# Mutational analysis of a nanobody designed against a staphylococcal GA-like domain

The starting design was a 116-residue nanobody that sat against a helical face of its target, a GA-like domain-containing protein from Staphylococcus. All structures and outcomes described here were computed, and none was tested experimentally.

Target sequence: VTSPEVNDQDANGVLDTEQLSKAEQAIEAVEQAKSAVDNKLTEITSDGLVNPSEKAELDQLIEALETAKADALTKLNNVPNGTTGKAELQKRLDQIGTVTAPEVNDQD

Starting nanobody: QLQLVESGGGLVQAGGSLRLSCTASGSMRFMGWFRQGPGKEREFVAVINWRNGKTYYVDSVKGRFTISRDNAKNTLYLQMNSLKSEDTAVYYCAALESFYPDDAYWGKGTRVTVSS

Predicted structure:
């Protein structure tokens, strides 16, 4: 019941590592969602034409990206300040930026 | 430009309640509240995805604060219960197309002071 069960592993940081790992997994999901958006955007714009169906697909990917970003930020807030690795994860999330869908037609 | 006007701030005793309102001239994907306490960076407090209604809260306010909306009036609310001195801050209404607020629209803020 004592040391192997309570701090079976490197007691230093096991609990912080779990929260950090959950935040990192969420950030990886953001990065994957960002890649999906970037790939679709490249595909759509390489043709020079953006039809309503392509716009709808892109909009769905952007909504998934924004949902993933909100989830990741929330999980990152659960990581205690000062935890090694938190600042790096925050920087990765910051680098995702904002994505705007291309114009389907003329700019009104 | 999107216009955001907050109201409802004031002085309140610890344990008390306040309700903040934000009237917006339009909406964006995320609408929410951020705050800046003395000597601190601005932090998110509560955000709602206007399209699907999903809400997000910083852990320190969960169970005490409730974000809500009136879609017809483009009005956002923050019900703050069980207030603590650490809730003292200027509260900003925000509209964001992306949750990460590089290009957010901000209101002027409304001050909330929680006295002991």

Numbering is sequential along each chain and follows no antibody scheme. The nanobody's Arg29 and Arg51 formed salt bridges with target Glu63, while its Phe30, Tyr56 and Phe99 gathered around target Ala70. Further along the same helix, nanobody Asp59 rested against target Asn78.

Trial 1. S98D/Y100R replaced a serine hydrogen-bonded to target Glu66 and Lys69 and a tyrosine hydrogen-bonded to target Gln90. The variant ranked far worse than the starting design. It had no reliable pose, so contacts could not explain the result, although an aspartate near target Glu66 may have been repelled.

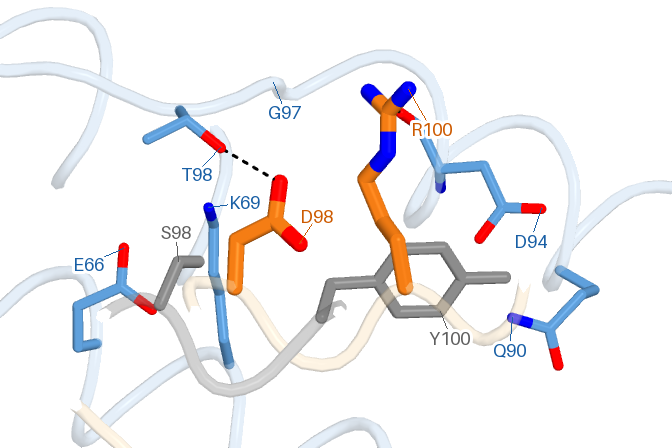
S98D/Y100R near target Glu66, Lys69 and Gln90, with old side chains gray, new ones orange and target residues blue. Dashes in these pictures mark polar contacts in a single prediction; the text follows the consensus of the predictions, so the two can differ.

Trial 2. F30N/K54A/Y56F altered Phe30, which lay against target Glu66 and Ala70, Lys54, which grazed target Asp71, and Tyr56, which also met target Ala70. Predicted affinity fell sharply, and the nanobody could not be placed with confidence. Losing the phenylalanine's cover over the helix was one possible cause.

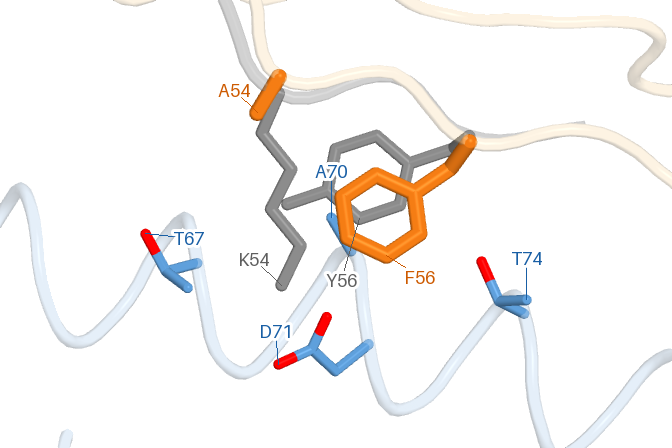
Y56F and K54A, overlaid on the earlier pose, near target Ala70 and Asp71.

Trial 3. N49L/F99L/Y100R changed three hydrogen-bonding residues: Asn49 reached target Glu63, Tyr100 reached target Gln90, and Phe99 made a backbone bond to target Glu66 while touching Ala70 and Leu73. The variant ranked far better and became the current lead. In a shifted pose, Leu49 met target Glu66 and Thr67, Leu99 met target Lys69 and Leu73, and Arg100 lay against target Asp94. Nanobody Phe44 gained contact with target Leu73, Thr74 and Asn77, while both salt bridges to target Glu63 disappeared. Broader nonpolar packing probably helped, but no single mutation could be credited.

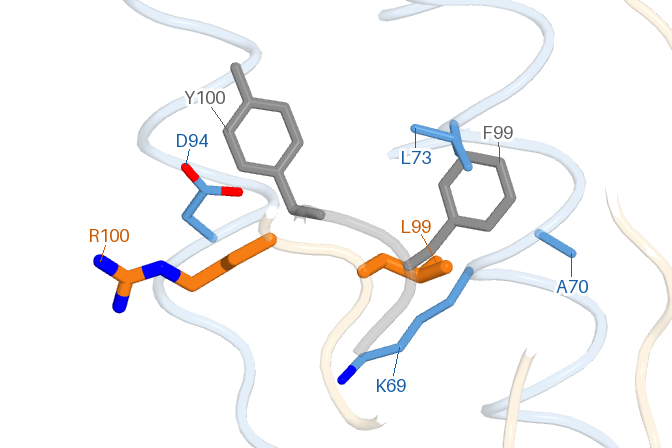
F99L and Y100R near target Lys69, Leu73 and Asp94, with the earlier nanobody overlaid on the variant's pose.

Trial 4. L49I/L99R exchanged two leucines, the first against target Glu66 and Thr67 and the second against target Lys69 and Leu73. Predicted affinity decreased greatly. Ile49 kept the same partners, but Arg99 only brushed target Gly97 and Val99 as the pose moved. The charged side chain seemed poorly suited to the leucine's nonpolar site.

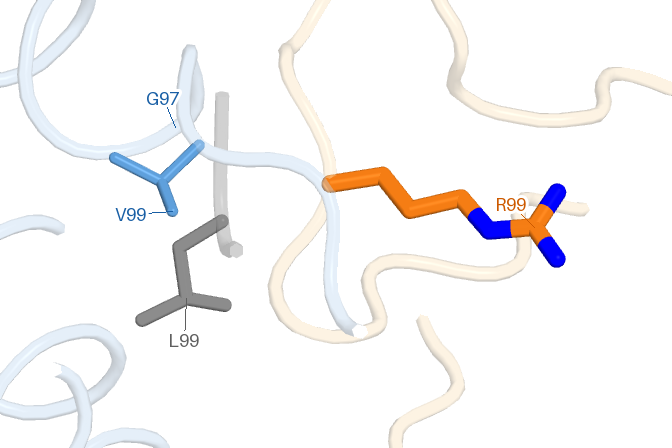
L99R near target Gly97 and Val99, with the earlier nanobody overlaid on the variant's pose.

Trial 5. R51K/R100G replaced Arg51, which touched target Glu63 and formed a salt bridge with Glu66, and Arg100, which lay against target Asp94. This variant was predicted to bind much worse. Lys51 held no lasting contact, and Gly100 scarcely reached target Asp94. Positive charge alone apparently could not reproduce the contacts of arginine's longer, forked side chain at position 51.

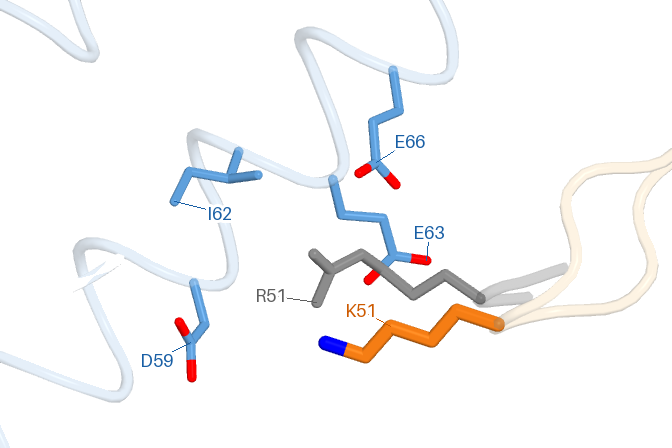
R51K beside target Asp59, Ile62, Glu63 and Glu66.

Trial 6. F30I/R100F changed the nanobody residues resting on target Glu66 and Asp94, respectively. The pair was predicted to be very harmful. No dependable pose emerged, though a phenyl ring would plausibly suit the acidic target Asp94 less well than arginine did.

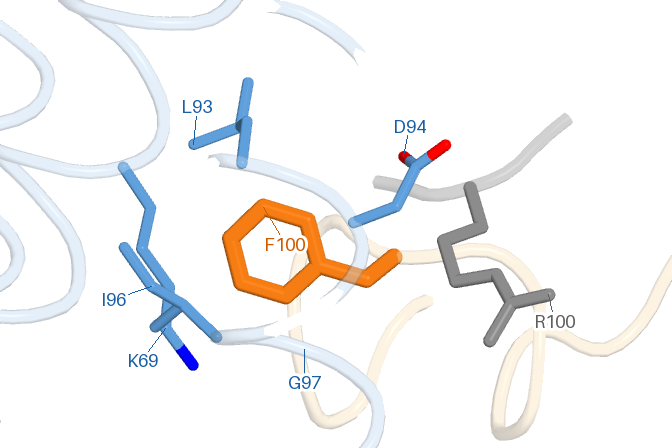
R100F near target Lys69, Leu93 and Asp94.

Trial 7. R29K/L49R replaced the leucine on target Glu66 and Thr67, together with Arg29, which formed a salt bridge with target Glu66, touched Thr98 and hydrogen-bonded to Thr100 and the Val99 backbone. Predicted affinity fell steeply, and the pose was uncertain. Lysine may have been unable to sustain so many polar contacts, or Arg49 may have crowded the helix.

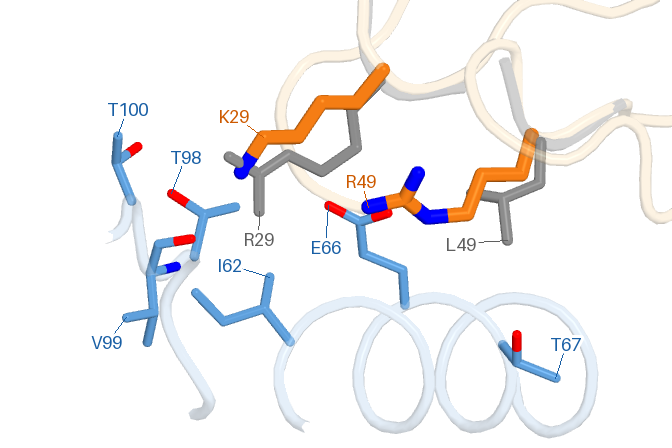
R29K/L49R, overlaid on the earlier pose, near target Glu66, Thr67 and Thr100.

Trial 8. R29Y/R100S substituted the arginine linking target Glu66 to the target's Thr98–Thr100 loop and the arginine beside target Asp94. The design ranked far below the current lead. Tyr29 only leaned on target Glu66, and Ser100 had no stable partner. The lost salt bridge and loop hydrogen bonds were a likely part of the cost.

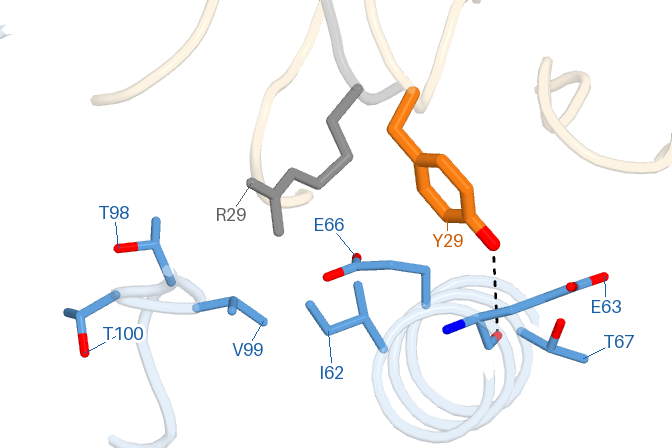
R29Y with target Glu66, Thr98, Val99 and Thr100.

Trial 9. L49N/D102S restored asparagine where leucine touched target Glu66 and Thr67, and changed an aspartate with no regular contact. A large decrease in predicted affinity followed. Asn49 and Arg29 returned to target Glu63 as the pose shifted, while Leu99 left target Lys69 and Arg100 left target Asp94. This suggested that Leu49 helped hold the current lead's orientation.

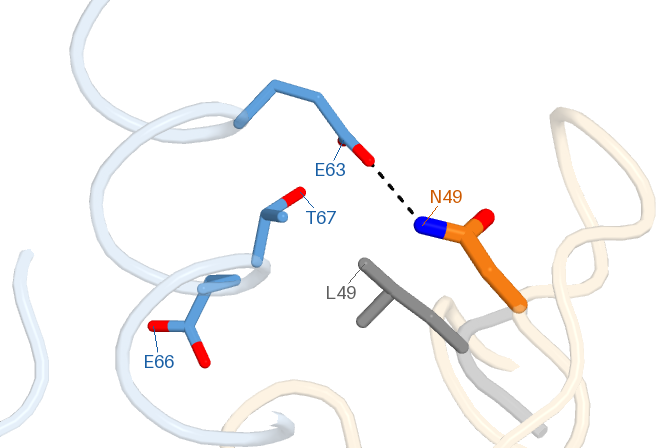
L49N beside target Glu63, Glu66 and Thr67.

Trial 10. R51L/Y56G/L99Y changed the arginine on target Glu63 and Glu66, the tyrosine on target Ala70 and Asp71, and the leucine on target Lys69 and Leu73. The combination ranked far worse. Tyr99 added packing and hydrogen bonds to the backbone of target Leu93 and Asp94, but Leu51 disengaged and Gly56 only skimmed target Thr74. Those losses may have outweighed the tyrosine's additional contacts.

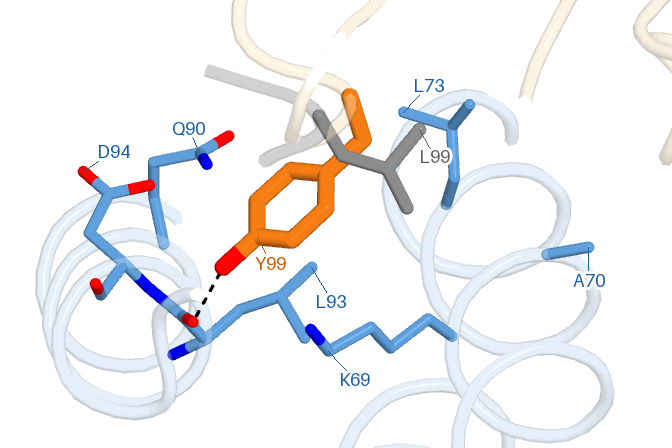
L99Y among target Lys69, Leu73, Leu93 and Asp94.

Trial 11. M28S/S98D replaced a methionine with no persistent contact and a serine that just reached target Thr98. Predicted affinity rose, and the variant became the current lead. Asp98 made a backbone hydrogen bond to target Lys69 and bonded to both the side chain and backbone of target Thr98, which also gained a hydrogen bond from nanobody Arg29. Ser28 remained unengaged, so firmer attachment to the loop was a plausible reason, although the mutations were not separated. S98D had been part of an unfavorable pair in trial 1, suggesting that its effect depended on the surrounding residues and pose.

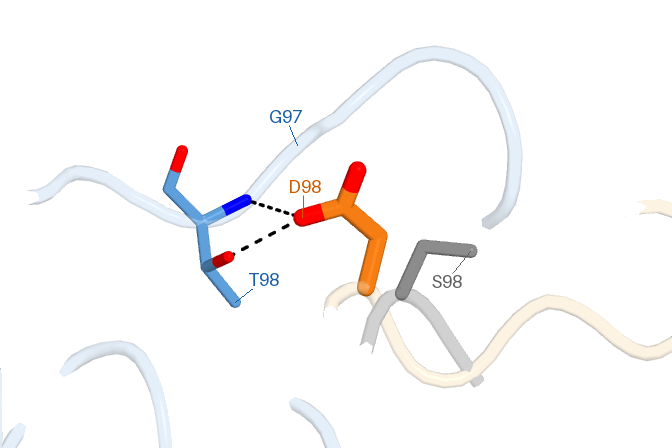
S98D next to target Gly97 and Thr98.

Trial 12. N52D/L99Y altered an asparagine hydrogen-bonded to target Glu63 and the leucine against target Lys69, Ala70 and Leu73. The variant was predicted to bind far worse. Asp52 lost contact, perhaps repelled by the glutamate. Tyr99 reached target Leu93 but left Ala70 and Leu73, and nanobody Asp98 lost its bond to target Lys69.

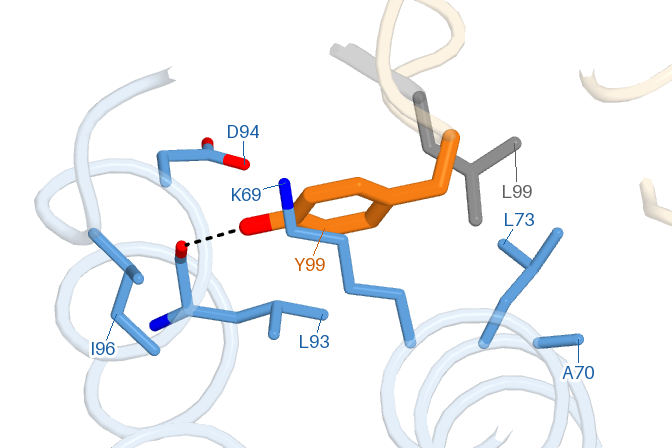
L99Y with target Lys69, Ala70, Leu73 and Leu93.

Trial 13. F30W/E97Q enlarged the ring on target Glu66 and neutralized a glutamate that made a backbone hydrogen bond to target Thr98. Predicted affinity decreased. Trp30 additionally touched target Ala70, but Gln97 kept only marginal contact with target Thr98. The extra packing apparently did not compensate for a looser hold on the loop.

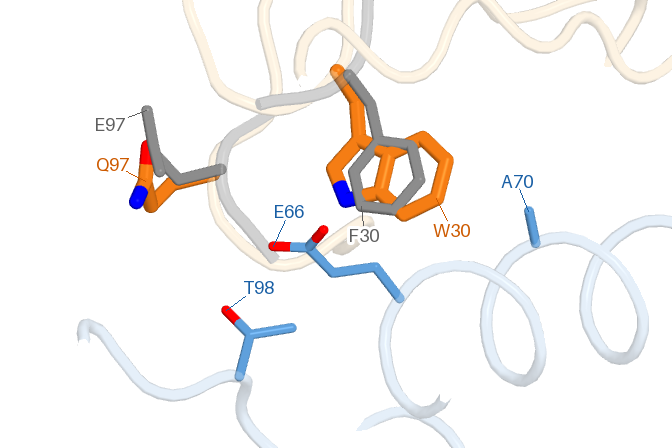
F30W/E97Q near target Glu66, Ala70 and Thr98.

Trial 14. N52H/E97D/R100A changed residues hydrogen-bonded to target Glu63, Thr98 and the Asp94 backbone, respectively. Together they were predicted to be strongly harmful. His52 still touched target Glu63, but Asp97 and Ala100 held no lasting contacts. The pose moved and Arg51 lost its salt bridge to target Glu66, possibly because the nanobody's loop was no longer anchored.

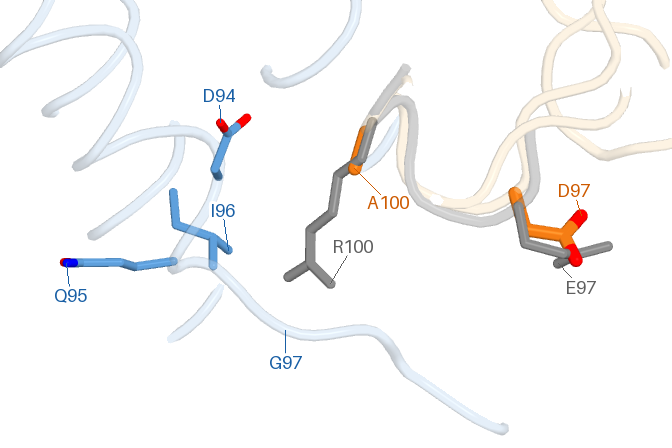
R100A and E97D near target Asp94, Gln95, Ile96 and Gly97.

Trial 15. D98S/R100Y restored two starting residues, replacing the aspartate bonded to target Lys69 and Thr98 and the arginine on target Asp94. The reversion ranked far worse. Ser98 touched target Thr98 without hydrogen bonding, and Tyr100 met target Asp94 and bonded to the Gly97 backbone. Nanobody Arg29 also lost target Thr98, suggesting that the contacts at this loop supported one another.

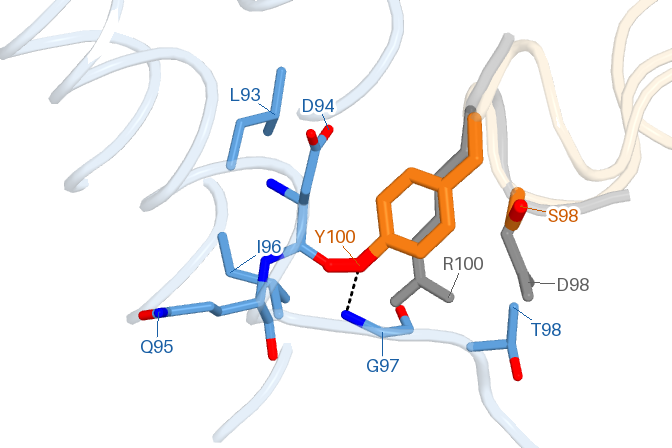
D98S/R100Y beside target Asp94, Gly97 and Thr98.

Trial 16. R29L/L49R/E97Y replaced the arginine spanning target Glu66 and the loop, the leucine on target Glu66, and the glutamate bonded to target Thr98. Predicted affinity fell markedly, with no trustworthy pose to interpret. Leucine's inability to make Arg29's polar contacts may have contributed.

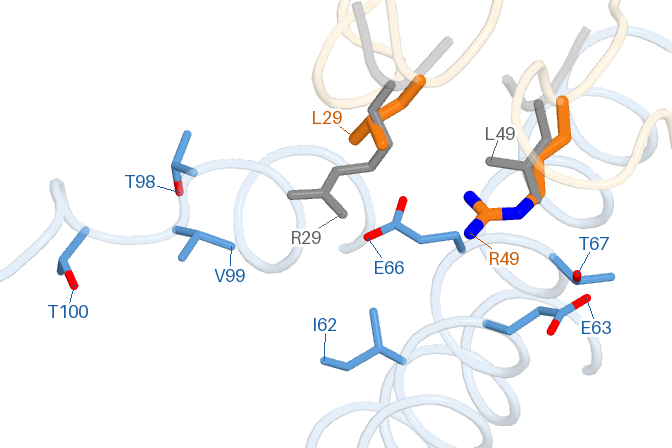
R29L and L49R near target Glu66, Thr67, Thr98 and Thr100.

Trial 17. D98N/L99K changed the aspartate bonded to target Lys69 and Thr98 and the leucine against target Lys69, Ala70 and Leu73. The resulting nanobody was predicted to bind much worse. Its placement was unresolved, but removing a negative charge and adding a positive one near target Lys69 could have caused repulsion.

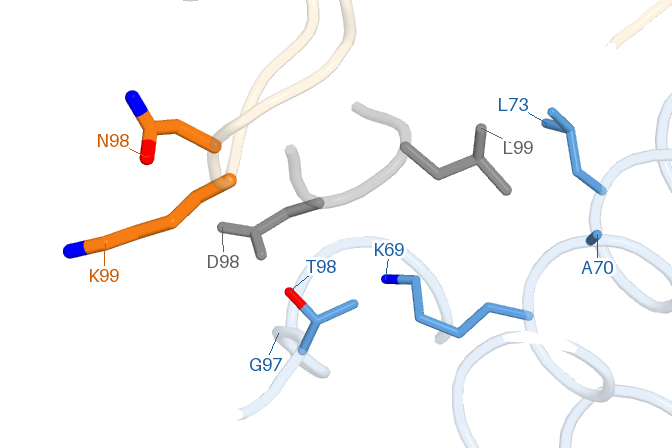
D98N/L99K, overlaid on the earlier pose, near target Lys69, Leu73 and Thr98.

Trial 18. R29S/E97G/L99Y shortened two residues bonded to the target's Thr98 loop and enlarged the one on target Lys69, Ala70 and Leu73. There was a large fall in predicted affinity. Ser29 made only a hydrogen bond to target Glu66, and Tyr99 found no stable contact. Gly97 kept the backbone bond to target Thr98, so the other two mutations seemed the likelier causes.

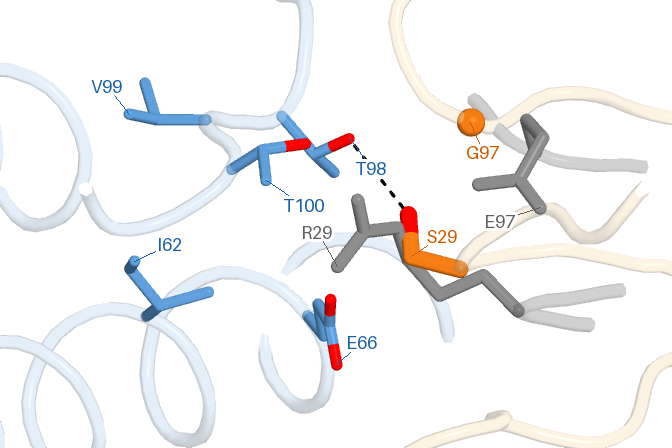
R29S and E97G with target Glu66, Thr98, Val99 and Thr100.

Trial 19. R29H/R51I/N52D replaced both arginines paired with target Glu66 and the asparagine bonded to target Glu63. The variant ranked far worse than the current lead and could not be positioned reliably. Removing two positive charges and adding a negative one probably spoiled the match to this acidic patch.

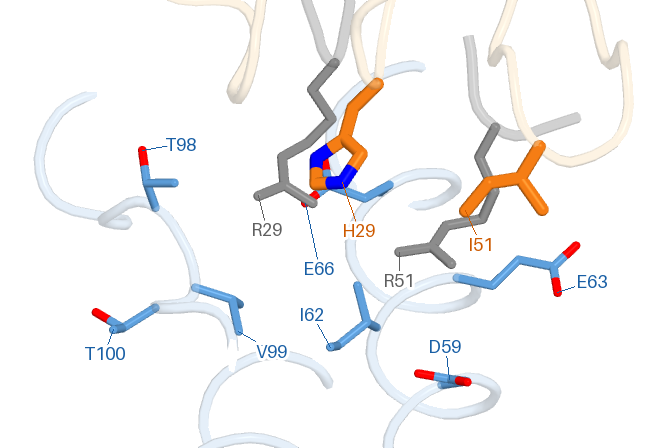
R29H and R51I near target Glu63, Glu66 and Thr98.

The best design came from trial 11. It carried M28S/N49L/S98D/F99L/Y100R, ranked far better than the start and had a confidently predicted interface.

Final nanobody: QLQLVESGGGLVQAGGSLRLSCTASGSSRFMGWFRQGPGKEREFVAVILWRNGKTYYVDSVKGRFTISRDNAKNTLYLQMNSLKSEDTAVYYCAALEDLRPDDAYWGKGTRVTVSS

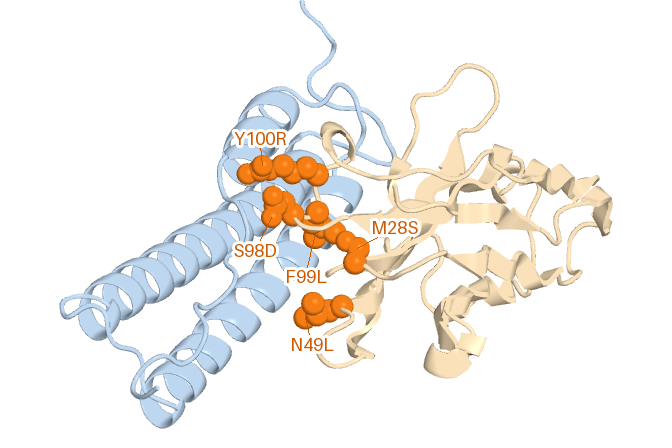
The final complex, with the target pale blue, the nanobody pale orange and side chains that differ from the start as orange spheres.

At the target's acidic Glu63 and Glu66, the predictions favored arginines at nanobody positions 29 and 51 and a neutral hydrogen-bonding asparagine at 52. Arg29 also tied this helix to the target's Thr98–Thr100 loop. Nanobody Glu97 and Asp98 reinforced that attachment, and arginine was preferred at position 100, beside target Asp94.

Along the helix, the predictions favored medium-sized nonpolar side chains, with nanobody Leu49 against target Glu66 and nanobody Leu99 against target Lys69, Ala70 and Leu73. The nanobody's aromatic Phe30, Phe44 and Tyr56 extended this surface, and its Val58 and Asp59 met target Asn78, although positions 44, 58 and 59 were never varied.

The predictions disfavored replacing the three interface arginines, even with lysine at 29 or 51, putting positive charge at 49 or 99, introducing tyrosine at 99, and placing an acid at 52. Because every trial combined mutations, these preferences were inferences about residues acting together. Asp98 and Arg100 illustrated this: the pair was predicted to be harmful in the starting design, yet was strongly preferred in the design carrying Leu49 and Leu99.